User: A leucine sits beside a glutamate on a helix of my target, a bacterial HTH cro/C1-type domain-containing protein. How does this nanobody meet that patch?

Target: MEFNTNMKKMFGKRLRELRTSKMLTQETVAELIDIKPENYSRIENGLSFPKPENIVKISKVLNVEIAELFQFSHLNDYDKILDAIIEKLKTDKDTTVITYKFLKSIGKL

Starting nanobody: EVQLVESGGGLVQPGGSLRLSCAASGRTFSTNAMGWFRQAPGQEREFVALIFLGGDRTDYSDSAKGRFTISRDNAKNTVYLQMNSLKPEDTGVYFCAAFSKERVRFAYWGQGTQVTVSS

Modelled complex:
Amino acid sequence: MEFNTNMKKMFGKRLRELRTSKMLTQETVAELIDIKPENYSRIENGLSFPKPENIVKISKVLNVEIAELFQFSHLNDYDKILDAIIEKLKTDKDTTVITYKFLKSIGKL
Amino acid sequence: EVQLVESGGGLVQPGGSLRLSCAASGRTFSTNAMGWFRQAPGQEREFVALIFLGGDRTDYSDSAKGRFTISRDNAKNTVYLQMNSLKPEDTGVYFCAAFSKERVRFAYWGQGTQVTVSS
């Protein structure tokens, strides 16, 4: 099973948040844990997901527990998109009806 | 085991300069970077600067860029931090640290040297 693209994006954003709070560059983190800078960059950009060994190395170099790497709900563009959709649906009857019909037509309601 | 000893801290007026030194001994080949961290009372240690021992590449925190310079001597066992244009917010204990390739973290720390910037 492939990872959800949104999950990889959120994880990458969390890594960027933690790394920048430590004031380290991507190149520095990559060199400290002995991976290619482009591979680390792909992880932060949500284009790949690290193997368990690299998850451990990343947590160590950033000096955080592994669980903290997955605490990214506050960075989820999904939440912002959801809020915007909710506000639109509250104020636009036609959009609400269209959305309901679409979800019903694909079996999601 | 790697042992680190800092020196060069002191009291300085805003706008002044200090040069910190860190002498490393022991199994230094197991480390690939040395750097400086600082800690103000009641705060966590924060990164200041590091230098990679294999090629002199350096990296700096945002607060250090343009004011601080990390370097090392030809012996490769001593690392320096030249601090210019010092500000009161630079006050704290400055720790030398060395990154362990095996442990994948800054595993070796000195005891720290106090830097106080006050008018």

Reply: All structures and outcomes here are computed from predicted interfaces, not measured. Numbering is sequential along each chain, not by an antibody scheme.

In the binder's CDR2, Phe52 covers that pair, target Glu31 and Leu32, and joins Leu50 against target Thr28. Binder Arg57 forms a salt bridge with Glu31. From CDR3, Phe99 rests on target Leu32 and Val61, while framework Phe47 lies against target Met23 and Leu24.

User: What does L50F+F52Y do?

Reply: It ranks far worse than the start. Both original side chains touch target Thr28, and the variant has no reliable predicted placement. The added bulk may crowd the helix, but this step cannot separate the mutations.

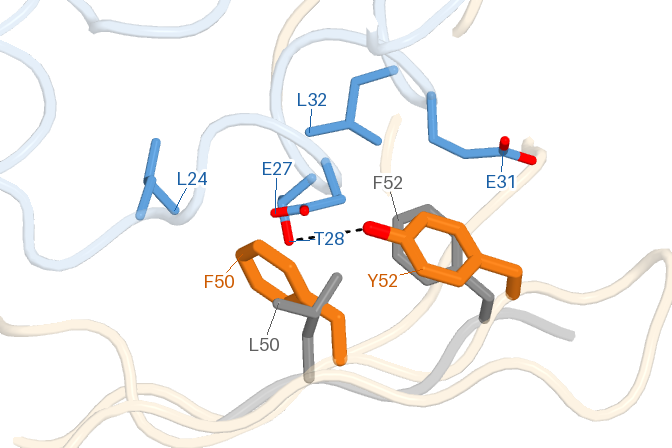
L50F+F52Y near target Thr28, Glu31 and Leu32, with old side chains gray, new ones orange and target residues blue. In every panel, a dashed line is a polar contact in that particular model; the text follows the consensus of the predictions, so the two can differ.

User: And D59Y+R103E?

Reply: This ranks better and becomes the current lead. In CDR2, Asp59 hydrogen-bonds to target Thr25 and Thr28. Tyr59 instead lies along target Glu27, Thr28 and Glu31, hydrogen-bonding to Glu31. Binder Phe47 gains a backbone hydrogen bond with target Lys22, and binder Leu50 and Phe106 now reach Leu32, though Leu50 and Phe52 leave Thr28.

A neutral ring plausibly suits this acidic stretch better than a carboxylate. CDR3 position 103 only grazes target Lys60 before and after, but its contribution is not isolated.

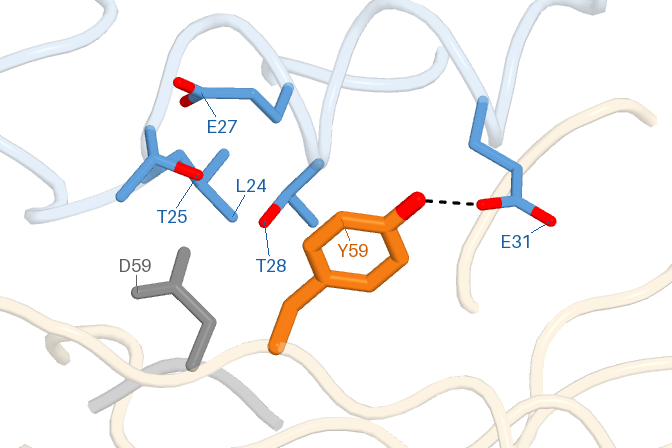
D59Y beside target Thr25, Glu27, Thr28 and Glu31.

User: How does F52N+F99T fare?

Reply: It ranks far worse than the current lead. Both phenylalanines touch target Leu32, and with small polar replacements no dependable complex emerges. Losing nonpolar cover over that leucine is a likely cause.

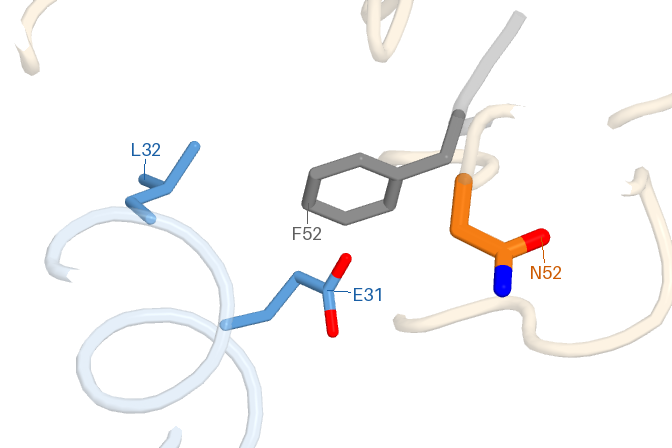
F52N beside target Glu31 and Leu32.

User: What about F99Y+F106I?

Reply: That also ranks far worse. Both CDR3 rings meet target Leu32 in the current lead, whereas the variant's position is uncertain. A hydroxyl may be costly to bury there, or branched isoleucine may fit poorly where a flat ring sits.

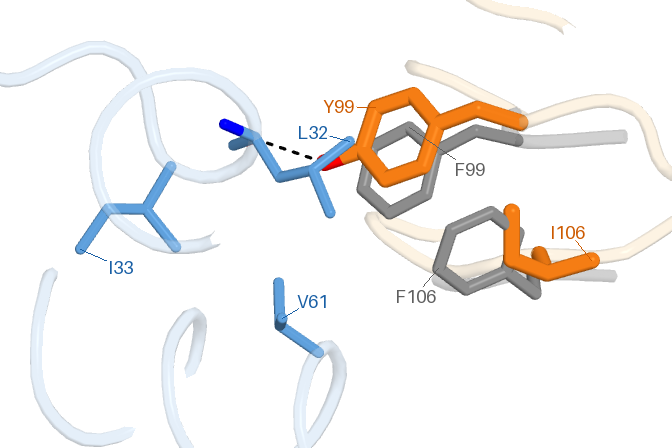
F99Y+F106I near target Leu32, Ile33 and Val61.

User: What happens with G55S?

Reply: The design ranks far worse. Gly55 in CDR2 has no steady target contact, and the variant cannot be placed reliably, so contacts do not explain this. The loop may need a backbone shape that glycine adopts more easily.

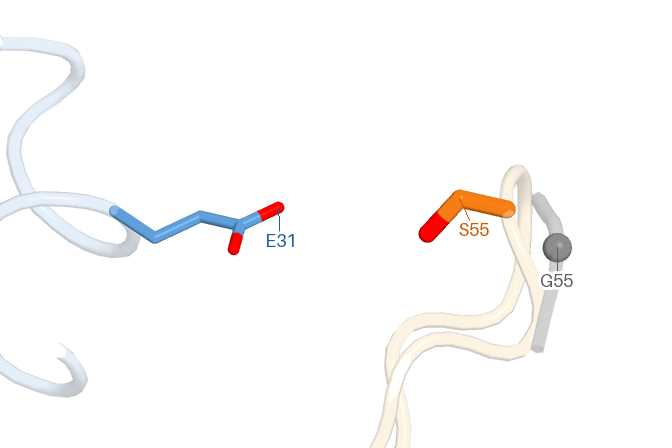
G55S near target Glu31, with the variant laid onto the earlier design's pose.

User: And F52Y+Y59D?

Reply: This pair ranks far worse, with no convincing docking. It removes the binder ring lying along target Glu27, Thr28 and Glu31 and adds a hydroxyl near Leu32. The starting design docks with Asp59, so aspartate there does not always prevent a complex.

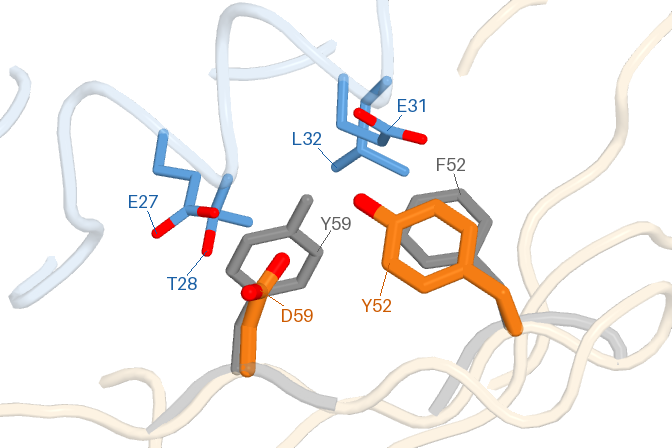
F52Y+Y59D beside target Glu27, Thr28, Glu31 and Leu32.

User: How about Y59R+F99M?

Reply: It ranks far worse. Arginine could in principle pair with the target glutamates that Tyr59 touches, and methionine is nonpolar like Phe99, yet the prediction settles on no arrangement. Flexible chains may be poor substitutes for these rings.

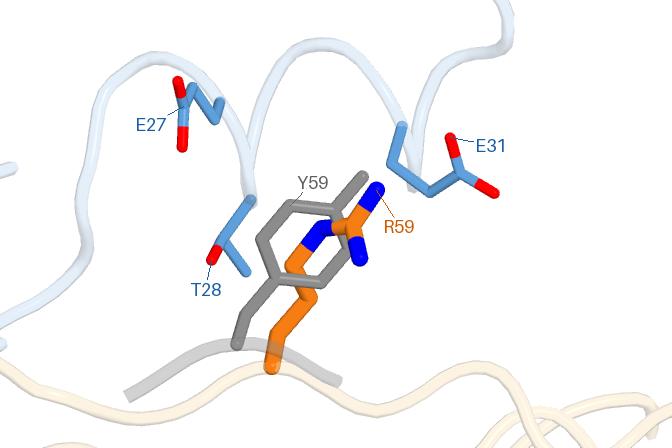
Y59R near target Glu27, Thr28 and Glu31.

User: What comes of F52W+F99L?

Reply: A far worse ranking. The binder gains bulk over target Glu31 and Leu32 while losing its ring against Leu32 and Val61. The resulting geometry is unreliable, and either crowding or lost packing could be responsible.

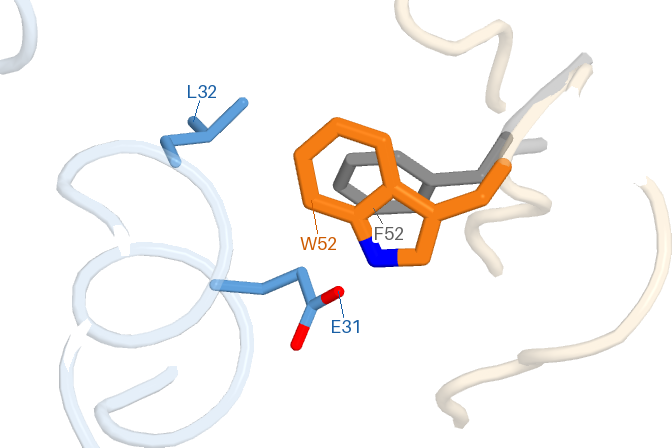
F52W beside target Glu31 and Leu32.

User: And Y59W alone?

Reply: Tryptophan ranks far worse and leaves the placement in doubt. Being aromatic is evidently not enough at binder position 59. Tyrosine's size, its hydrogen bond to target Glu31, or both probably matter.

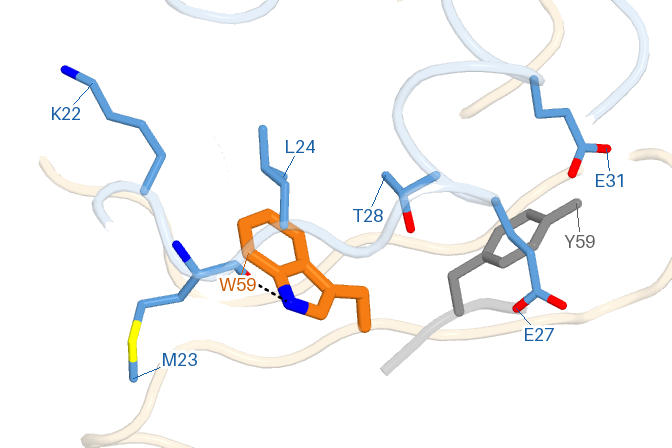
Y59W near target Leu24, Glu27, Thr28 and Glu31.

User: What does L50M do?

Reply: It ranks far worse. Binder Leu50 nestles against target Leu32, while methionine yields no trustworthy complex. Since both are hydrophobic, leucine's compact, branched shape may be what counts.

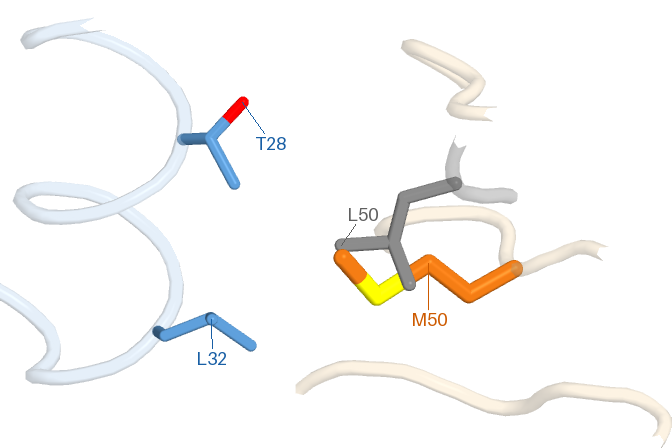
L50M beside target Thr28 and Leu32.

User: How does N32K+G54R compare?

Reply: It ranks better, and both mutations join the current lead. In CDR1, Asn32 makes no lasting contact, but Lys32 forms a salt bridge with target Asp34 and hydrogen-bonds to the backbone of target Glu31 and Leu32. A long, positive side chain should suit the acid and exposed carbonyls near a helix end.

Binder position 54 has no steady contact as glycine or arginine. The contacts point toward the lysine, though this step alone cannot assign the credit.

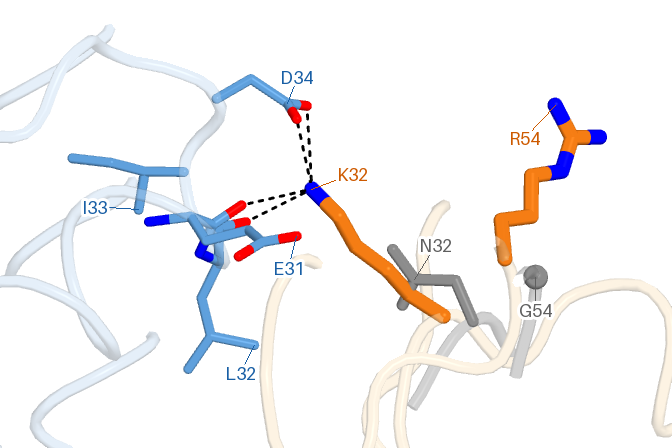
N32K+G54R near target Glu31, Leu32 and Asp34.

User: And F52I+Y59D?

Reply: That ranks worse. Binder Ile52 still touches target Glu31 and Leu32, but Asp59 trades the tyrosine's packing along the helix for hydrogen bonds to Thr25 and Thr28. Binder Phe47 loses its backbone bond to target Lys22, and binder Glu46 leaves Met23, although Arg54 gains a salt bridge with target Glu31. This partly reverses the shift seen with D59Y+R103E, suggesting that Tyr59 helps set how the binder sits.

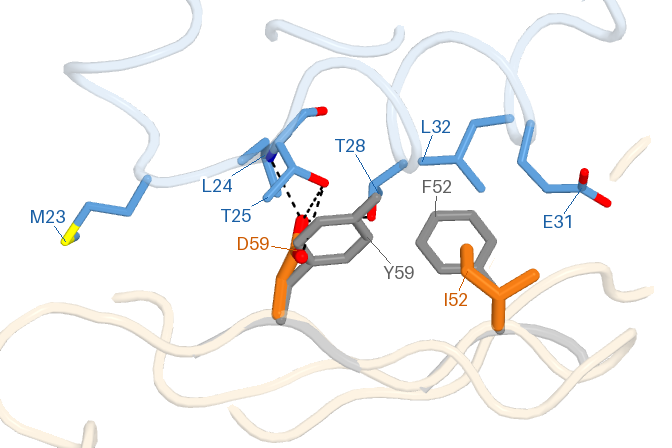
F52I+Y59D near target Thr25, Thr28, Glu31 and Leu32, with the old binder laid onto the new pose.

User: What about F99H?

Reply: Histidine ranks far worse, with no well-defined complex. Binder Phe99 contacts target Leu32 and Val61, whose side chains offer a polar ring no hydrogen-bond partner. This single mutation supports a need for nonpolar packing there.

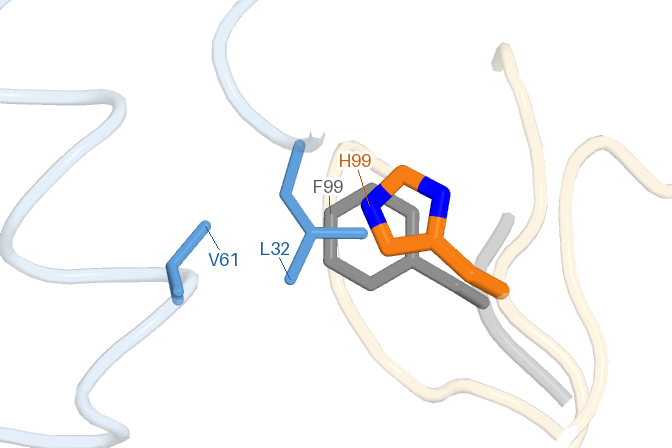
F99H beside target Leu32 and Val61.

User: And K32L?

Reply: The design ranks worse. The binder's new leucine only brushes target Leu32, losing the salt bridge to Asp34 and the backbone hydrogen bonds. Because binder Arg54 stays, this step isolates a contribution from Lys32, probably through its charged tip.

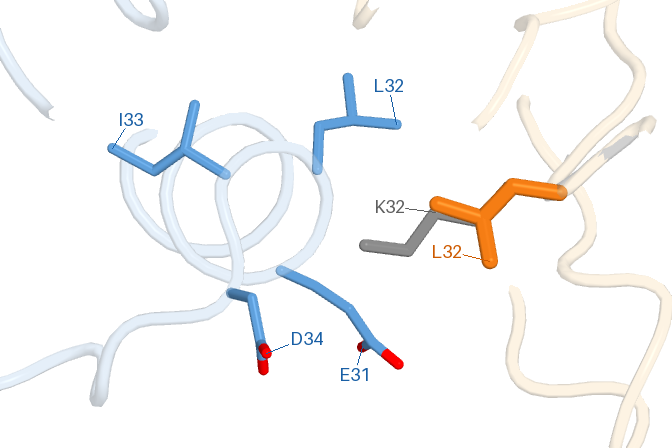
K32L near target Glu31, Leu32 and Asp34.

User: How does F52V fare?

Reply: It ranks better and is carried into the current lead. Val52 keeps contact with target Glu31 but leaves Leu32. Binder Lys32 gains packing and a salt bridge with Glu31 while losing its bond to the target Leu32 backbone, and binder Phe47 reaches Thr28. The smaller side chain may let its neighbors settle closer, so position 52 need not be aromatic in this setting.

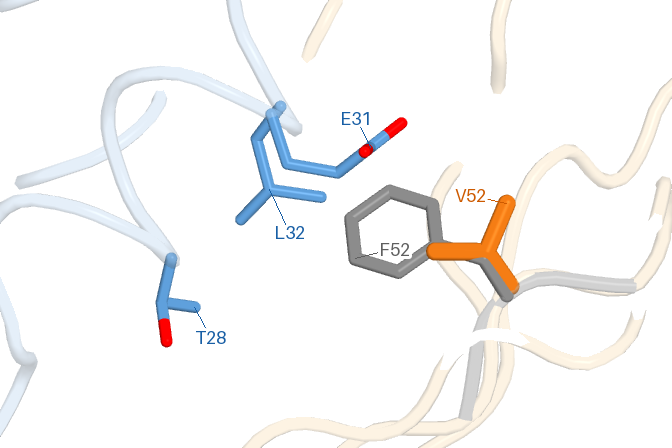
F52V beside target Thr28, Glu31 and Leu32.

User: What happens with Y59G+R105K?

Reply: It ranks far worse, and the docking becomes uncertain. Glycine removes the side chain spanning target Glu27, Thr28 and Glu31, while lysine replaces a CDR3 arginine resting against target Lys60. Losing the ring seems the larger disruption, but the two are not separated.

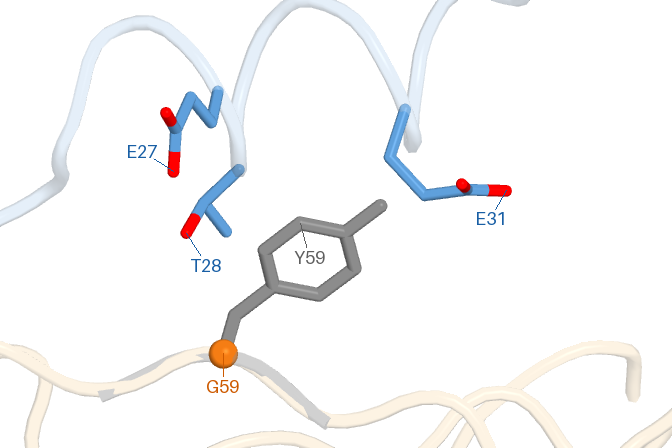
Y59G near target Glu27, Thr28 and Glu31, with the variant laid onto the earlier design's pose.

User: And V52E+F99W?

Reply: This ranks far worse, without a credible placement. Binder Glu52 would put negative charge beside target Glu31, and tryptophan may be too large against Leu32 and Val61. Either could account for it.

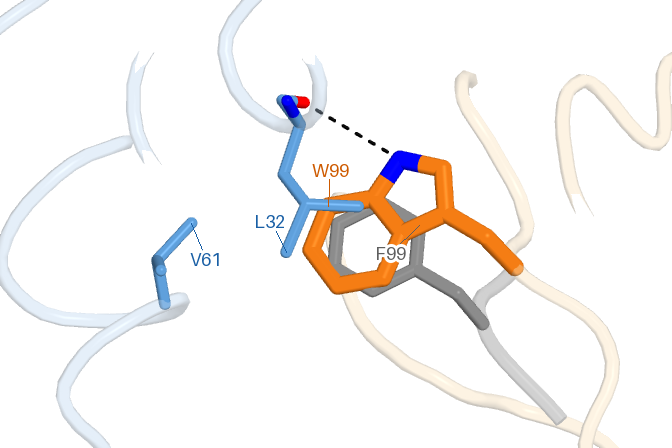
F99W beside target Leu32 and Val61.

User: Which design comes out best overall?

Reply: The one carrying N32K+F52V+G54R+D59Y+R103E, which ranks far better than the start and has a confidently predicted interface.

Its sequence: EVQLVESGGGLVQPGGSLRLSCAASGRTFSTKAMGWFRQAPGQEREFVALIVLRGDRTYYSDSAKGRFTISRDNAKNTVYLQMNSLKPEDTGVYFCAAFSKEEVRFAYWGQGTQVTVSS

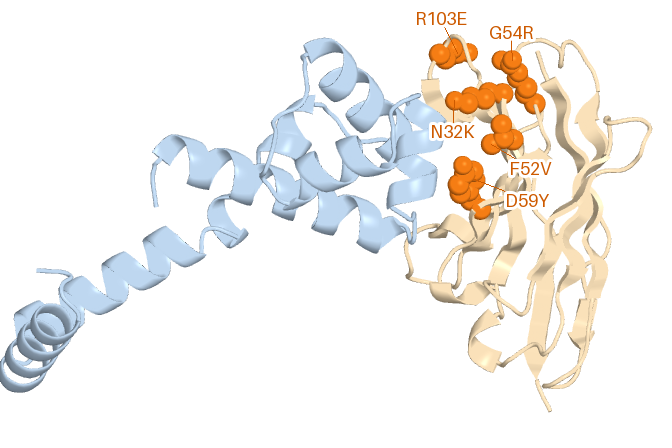
The whole final complex, with the target pale blue, the binder pale orange and side chains that differ from the start as orange spheres.

User: What does this target want from a binder?

Reply: The predictions favor nonpolar cover over target Leu32 from binder Leu50, Phe99 and Phe106, with Phe99 also reaching Val61. Around target Glu31, they favor tyrosine at binder position 59, a small nonpolar valine at 52 and positive charge: Lys32 pairs with both Glu31 and Asp34, and Arg57 with Glu31. Framework Glu44, Glu46 and Phe47 meet the target's Lys22 to Leu24 stretch, though no mutation tests them.

They disfavor replacing binder Gly55 with serine, Leu50 with methionine or Lys32 with leucine. Every variant that replaces Tyr59 or Phe99, or makes position 52 polar or larger than phenylalanine, also ranks worse, although most carry a second mutation that may share the blame.